The target was a bacterial cytidine deaminase.

Target sequence: MEFSVLKEHALAYAKHREINNFVACGSVAAAILTAEGKVHVGISIDTACSMGFCAEHGAVAEMLKHREVRIEKVIAVTDSGTIVPPCGRCRELMSQLTQENNQTQVMINEDTIVTLESLLPADWKPHVVKHW

Starting nanobody, numbered sequentially along its chain: QVQLQESGGGLVQAGGSLRLSCAASGNTSSILRMGWYRQAPGKERELVAGISSDGYTRYADSVKGRFTISRDNAKNTVYLQMNSLKPEDTAVYYCAVIAYDEDDGGAHYTYWGQGTQVTVSS

Modelled complex:
């Protein structure tokens, strides 16, 4: 599956929606292609008091419900269609699922695909565990 | 479990118009977005336009202002009106559907049409 198709999966949910004065969602959506060939999608949650979650967290939660951990490709988009790289929390979350996710392809803009490993320089985890 | 039937391609002079249609059948209740992709010889397949069930649209920059996507939800049919066609629009055009599959624990799938040739002569 090409990233252009994976982007459309994310775009299906990338629509900003205010729920009330405290909560909005959908300003960013993320799509994950698993090694098993499934697609999981999450949306951002923005809250008062900074209790929100990035879209990638939601996509990972759906993937974990299907007992999948190996991410082949990940993309996140705004509701205007702009590709955005994952935040640091989401990089670490995806990396902790399995060491094989070091090779996850991450689209960070329209022109650039990088590995998740390259987005986590000086990774602390190999200093405390042999493998995961 | 969604089948797609495309129609409306052909040969047209530059500056002309074509309308593509794609009818979806099968498990259509789970369709989230419908759209059109195109692939020219020697090039990667690119998104042309997409539309959500609530009518939210997106267009490739190269077609904005010239192409219009629309959808008839009752018929599960998506249309692409292509105006002011250029030779650069020559490609195979594919209908695509993004869907949620209830029977596979809510996984998301892409379904593809067979493609229809659009040729714009100078």
């Amino acid at each position: 599956m090409e990233f252009s198709v994976l982007k459309e999966h994310a775009l299906a949910y990338a629509k900003h929606r205010e729920i009330n004065n405290f909560v909005a969602c959908g300003s960013v959506a993320a799509a994950i292609l698993t090694a098993e060939g499934k697609v999981h999608v999450g949306i951002s949650i923005d809250t008062a008091c900074s209790m929100g979650f990035c879209a990638e967290h939601g996509a990972v939660a759906e993937m974990l419900k299907h007992r999948e951990v190996r991410i082949e490709k990940v993309i996140a988009v705004t509701d205007s269609g702009t590709i955005v790289p994952p935040c640091g929390r989401c990089r670490e979350l995806m990396s902790q699922l399995t060491q094989e996710n070091n090779q996850t392809q991450v689209m960070i803009n329209e022109d650039t695909i990088v590995t998740l490993e390259s987005l986590l320089p000086a990774d602390w985890k190999p200093h405390v565990v042999k493998h995961w | 479990q969604v089948q797609l039937q495309e129609s409306g391609g052909g040969l047209v002079q530059a500056g002309g118009s074509l309308r593509l249609s794609c009818a979806a059948s099968g498990n259509t209740s789970s369709i989230l977005r419908m759209g059109w992709y195109r692939q020219a010889p020697g090039k990667e397949r690119e998104l042309v336009a997409g539309i959500s069930s609530d009518g939210y649209t997106r267009y490739a920059d190269s077609v904005k202002g010239r192409f219009t996507i629309s959808r008839d939800n009752a018929k599960n049919t998506v249309y692409l009106q292509m105006n002011s066609l250029k030779p650069e629009d020559t490609a195979v055009y594919y209908c695509a559907v993004i869907a949620y599959d209830e029977d596979d624990g809510g996984a998301h799938y892409t379904y593809w049409g067979q493609g229809t040739q659009v040729t714009v002569s100078s």

All structures and effects here are computed predictions, unconfirmed by experiment.

In the first trial, grafting Tyr56His and Arg58Gln onto the binder's CDR2 improved its predicted grip. Tyr56 had only brushed the target's Asp79, whereas histidine hydrogen-bonded to that residue's backbone. Gln58 lay against the target's Leu11 as arginine had, and the binder's Arg33 gained packing with the target's Glu8. The new hydrogen bond may have helped, though neither mutation was tested alone. This design became the incumbent.

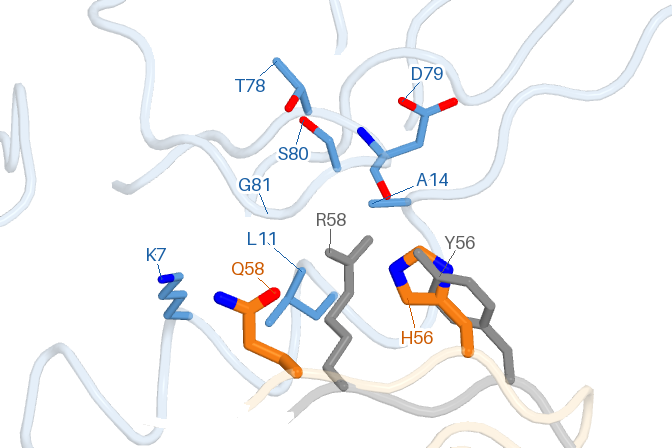
Arg58Gln and Tyr56His near the target's Leu11 and Asp79, with old side chains gray, new ones orange and target residues blue. These views use one predicted model apiece and draw its polar contacts as dashes; the description keeps to bonds found in a majority of the models.

With Arg33Ser in CDR1 and Asp104Glu in CDR3, the binder appeared in the model to bind far less tightly. Arg33 had covered the target's helical Glu8, Leu11 and Ala12, forming a salt bridge with Glu8, while Asp104 had made a backbone hydrogen bond to the target's His66. Serine lacks arginine's reach and charge, but the variant could not be placed reliably, so its contacts were unknown. The incumbent stayed.

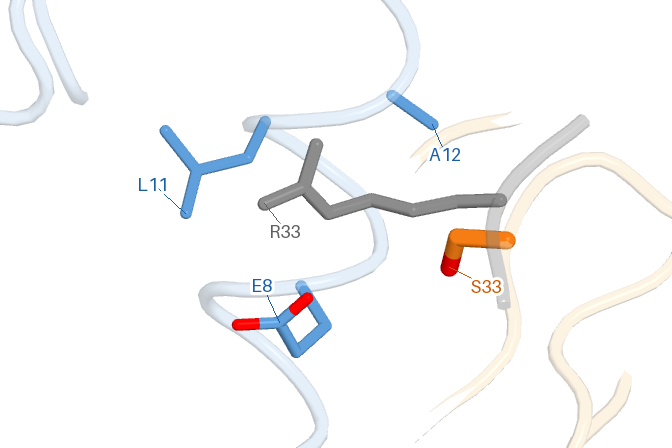
Arg33Ser beside the target's Glu8, Leu11 and Ala12.

What Ser52Asp in CDR2 and His108Ser in CDR3 produced was tighter predicted binding. Ser52 had scarcely met the target, but aspartate formed a salt bridge with its loop residue Lys15. His108 had engaged the target's Tyr13, Val39 and Val41; the smaller serine hydrogen-bonded to His9 and paired backbone to backbone with Val39, in a strand. These gains presumably outweighed the losses, which included the hydrogen bond from the binder's His56. Both mutations entered the incumbent.

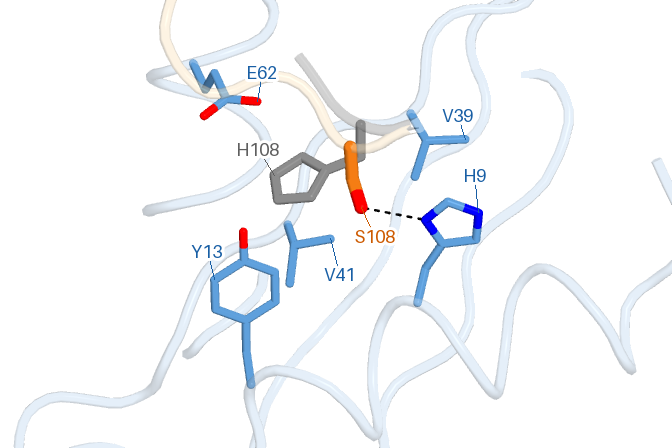
His108Ser among the target's His9, Tyr13, Val39 and Val41.

Under the Gln58Arg variant, a reversion in CDR2, interaction with the target was predicted to be favoured. Glutamine had rested on the target's Leu11. Arginine now formed a salt bridge with Glu8, hydrogen-bonded to the backbone of Ser4 and lay along Lys7, apparently gaining enough to offset that neighbour's like charge. It had made none of these contacts in the starting design, suggesting that its value depended on its surroundings. The reversion was carried forward.

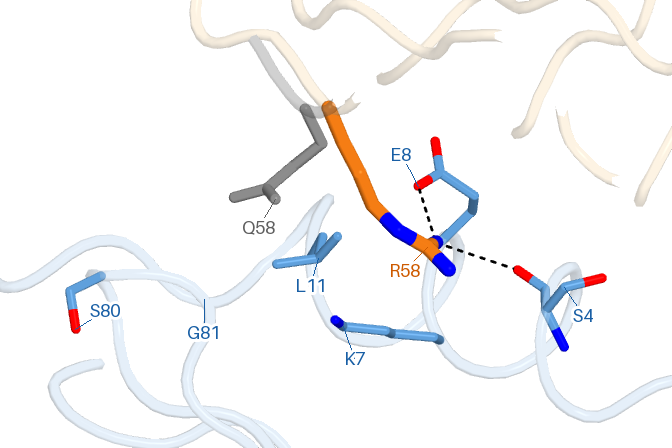
Gln58Arg near the target's Ser4, Lys7, Glu8 and Leu11.

When Asp52Phe and Arg58Asn were tried, the target was predicted to be held far more weakly. Phenylalanine traded the salt bridge with the target's Lys15 for contact with Leu11 and Ala12. The short, neutral asparagine gave up arginine's network and only grazed the target's Glu8. Added hydrophobic contact seemed a poor exchange for two salt bridges, and the incumbent stood.

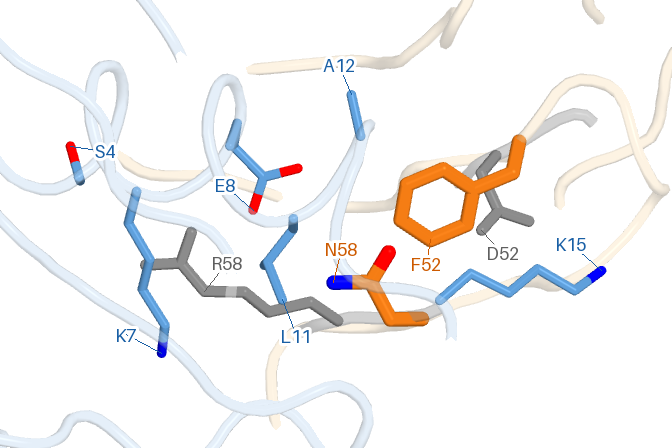
Arg58Asn and Asp52Phe by the target's Glu8, Leu11, Ala12 and Lys15.

After Arg33Tyr and, in CDR3, Gly106Pro, predicted affinity decreased sharply. Tyrosine touched the target's Glu8 but lost the salt bridge and the contacts with Leu11 and Ala12. Proline leaned on the target's Glu62, which glycine had hardly reached, yet may also have constrained the loop. The binder's Asp52 lost its bridge to the target's Lys15 too. Neither mutation was kept.

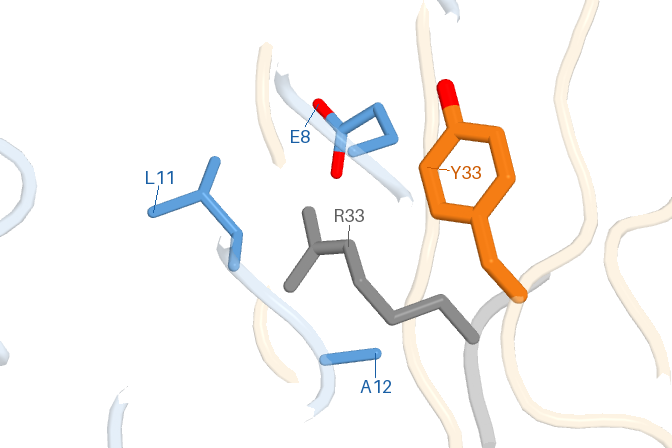
Arg33Tyr beside the target's Glu8, Leu11 and Ala12.

Grafting Arg33Asp and the CDR3 mutation Ile98Leu onto the incumbent greatly loosened its modelled grip. Aspartate put a negative charge beside the target's Glu8, probably turning attraction into repulsion, and the binder's Asp54 lost its salt bridge with the target's Lys15. Leucine preserved isoleucine's packing against the target's Glu8 and His9, though its own effect could not be separated. The pair was dropped.

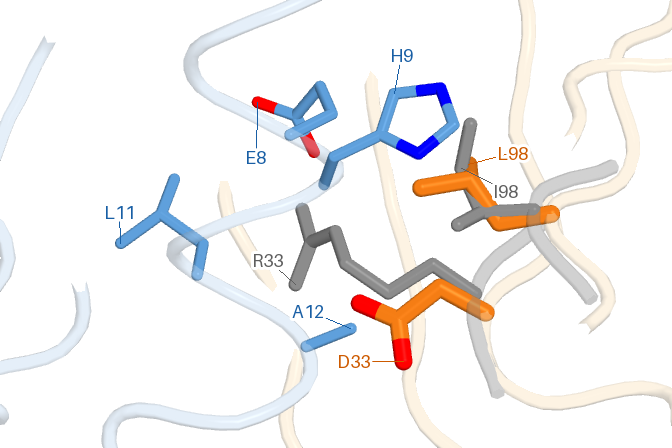
Arg33Asp and Ile98Leu facing the target's Glu8, His9, Leu11 and Ala12.

With Asp54Glu in CDR2 and Asp104Thr, the binder was predicted to bind less tightly. Glutamate kept the charge but lost the salt bridge with the target's Lys15, suggesting that length mattered too. Asp104 had formed a salt bridge with the target's Lys38 and hydrogen bonds with His66, whereas neutral threonine merely skimmed His66. The incumbent kept both aspartates.

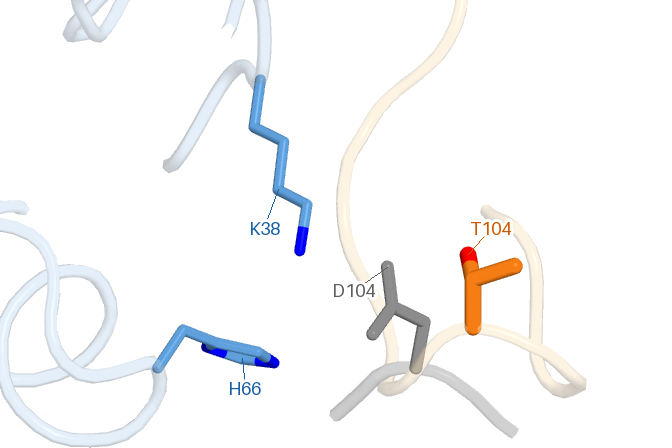
Asp104Thr near the target's Lys38 and His66.

What Ile98Lys and Asp104Gln produced was far weaker predicted binding. Lysine put a charge where isoleucine had offered a hydrophobic surface to the target's Glu8 and His9, and glutamine removed the charge that had paired with its Lys38. Either could have hurt, but no dependable arrangement of the complex emerged to show how. The incumbent remained.

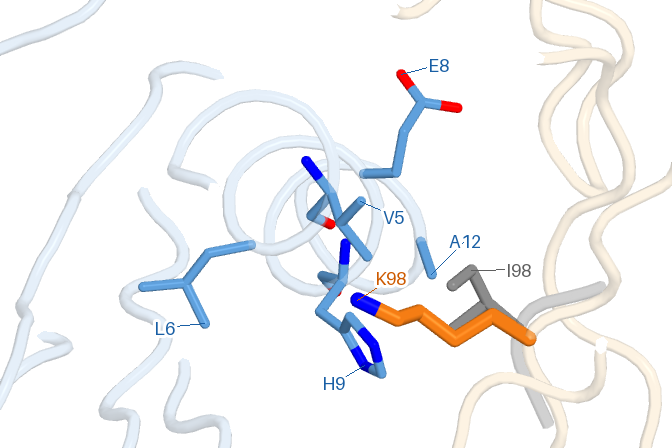
Ile98Lys laid onto the incumbent's pose, near the target's Val5, Glu8 and His9.

Under the variant combining Arg33Met with Gly50Gln in CDR2, predicted interaction was strongly disfavoured. Methionine reproduced arginine's packing against the target's Glu8, Leu11 and Ala12, but could not form the salt bridge. Glutamine, like glycine, made little contact with Glu8, and the binder's framework Leu47 lost its packing there. Lost charge, added bulk or both may have been responsible, and neither mutation was retained.

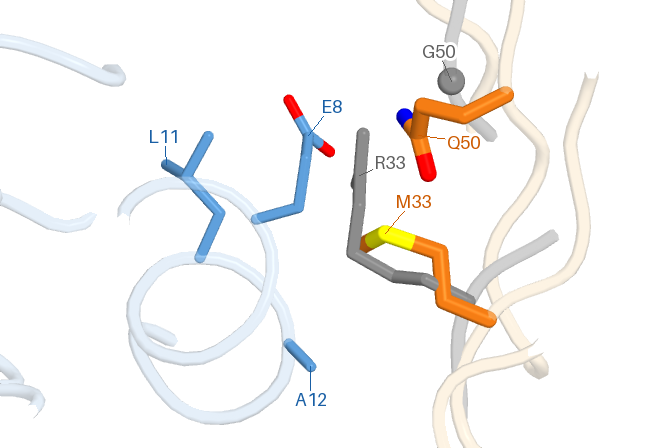
Arg33Met and Gly50Gln beside the target's Glu8, Leu11 and Ala12.

When Asp52Arg and the CDR3 mutation Tyr109Arg were introduced, the target was held far more weakly in the model. Arg52 hydrogen-bonded to the backbone of the target's Leu11 and Ala14 but forfeited the bridge to Lys15. Arg109 lost tyrosine's hydrogen bond to the target's Lys38, and the binder's Thr110 and Trp112 came away from the target's Val5. Positive charges seemed ill suited to positions that had engaged lysines. The incumbent was unchanged.

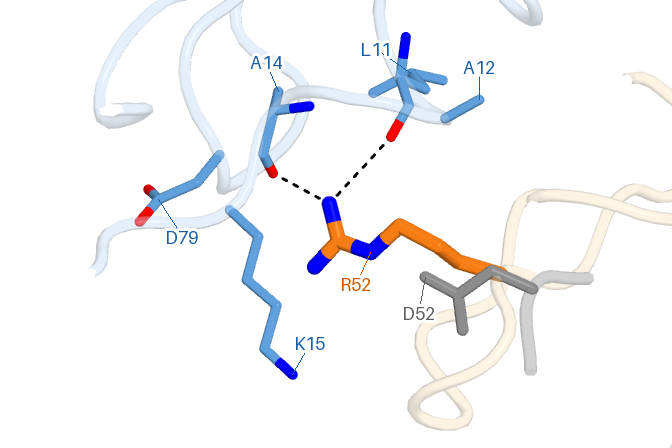
Asp52Arg near the target's Leu11, Ala14 and Lys15.

With Gly50Asp alone, predicted affinity fell steeply. Where glycine had left room, aspartate set a like charge close to the target's Glu8, and the binder's Arg58 lost its packing with the target's Lys7. That contact had also vanished in the Gly50Gln variant, so crowding may have affected both, compounded here by repulsion. Glycine was kept.

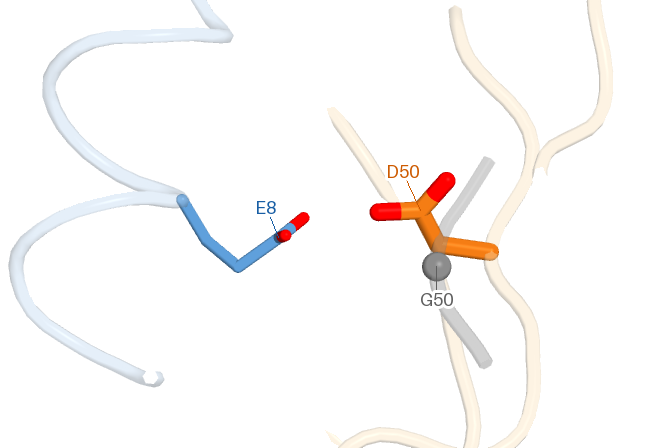
Gly50Asp next to the target's Glu8.

Grafting Leu32Ile in CDR1 and Ile98Leu onto the incumbent loosened its predicted grip severely. Ile32 still met the target's Ala12 and Tyr13, and Leu98 its Glu8 and His9, while the binder's Arg33 and Arg58 shifted their packing. The contacts did little to explain so large a loss, although altered branching may have disturbed a close fit. Both mutations were discarded.

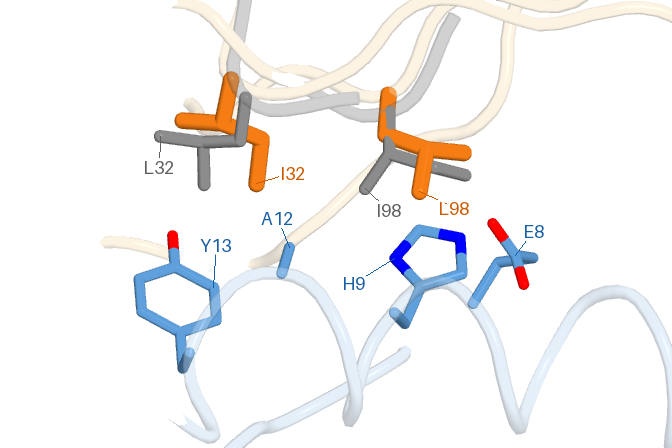
Ile98Leu and Leu32Ile against the target's Glu8, His9, Ala12 and Tyr13.

With Arg33Leu and Asp104Thr, the binder was expected to bind far less tightly. Leucine retained only packing with the target's Glu8, while threonine kept a backbone hydrogen bond to its His66 but could not pair with Lys38. The two missing salt bridges offered a likely explanation, and the incumbent held.

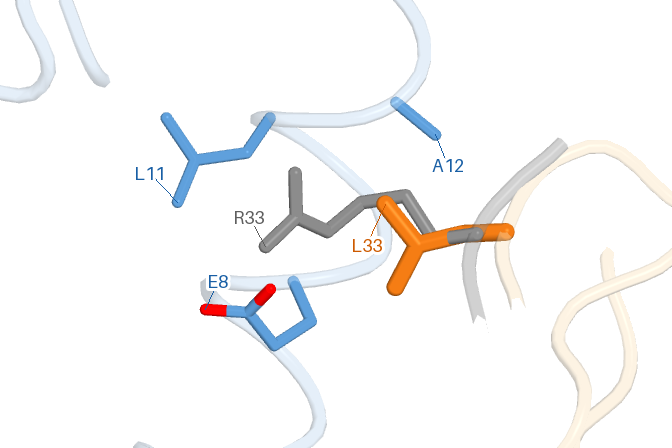
Arg33Leu beside the target's Glu8, Leu11 and Ala12.

What Ser53Asp in CDR2 produced was essentially unaltered predicted binding. Serine had lain just within reach of the target's Lys15, and aspartate formed a salt bridge with it. Since the binder's Asp52 and Asp54 already paired with that lysine, a third acid perhaps had little to add. The mutation was not adopted.

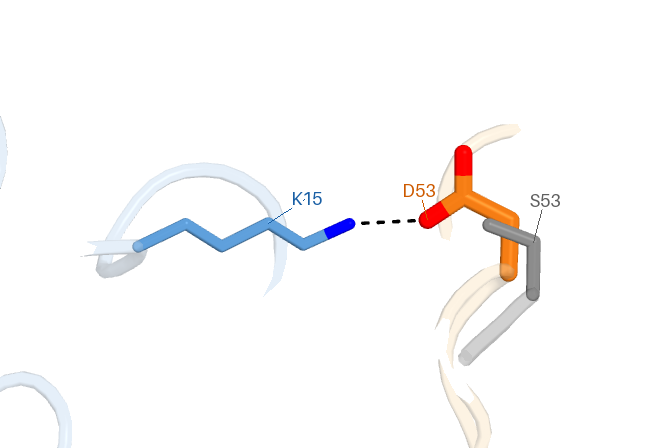
Ser53Asp next to the target's Lys15.

The best design overall carried Ser52Asp, Tyr56His and His108Ser, with Arg58 restored. It was predicted to bind far better than the starting nanobody, with moderate confidence in its interface.

Final sequence: QVQLQESGGGLVQAGGSLRLSCAASGNTSSILRMGWYRQAPGKERELVAGIDSDGHTRYADSVKGRFTISRDNAKNTVYLQMNSLKPEDTAVYYCAVIAYDEDDGGASYTYWGQGTQVTVSS

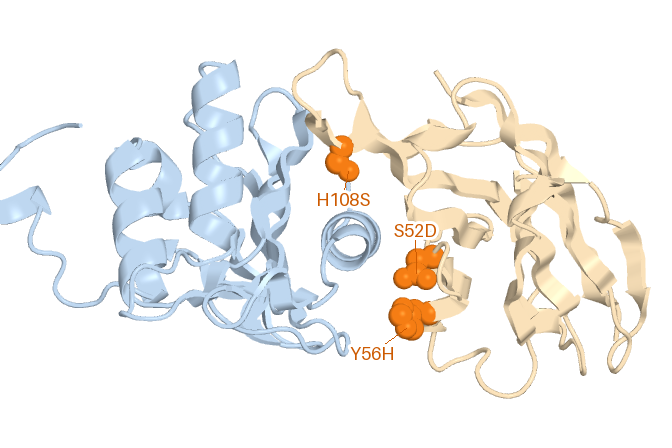
The whole final complex, with the target pale blue, the binder pale orange and side chains differing from the start as orange spheres.

The predictions favoured a binder that complemented the charges on and around the target's first helix. The target's Glu8 called for long, positive side chains at binder positions 33 and 58, with glycine leaving space at 50. Its Lys15 suited short acids at 52 and 54, and its Lys38 and His66 suited aspartate at 104, with Tyr109 also bonding to Lys38. The binder's Leu32 and Ile98 supplied hydrophobic packing along the helix, Tyr37, Thr110 and Trp112 covered the target's Val5, and a small, polar Ser108 fitted between its His9 and Val39.

Most mutations came in pairs, leaving individual contributions uncertain. Even so, the predictions argued against placing acids beside the target's Glu8, trading salt bridges for hydrophobic contact, putting arginine where the target's lysines were engaged, or assuming that leucine and isoleucine were interchangeable.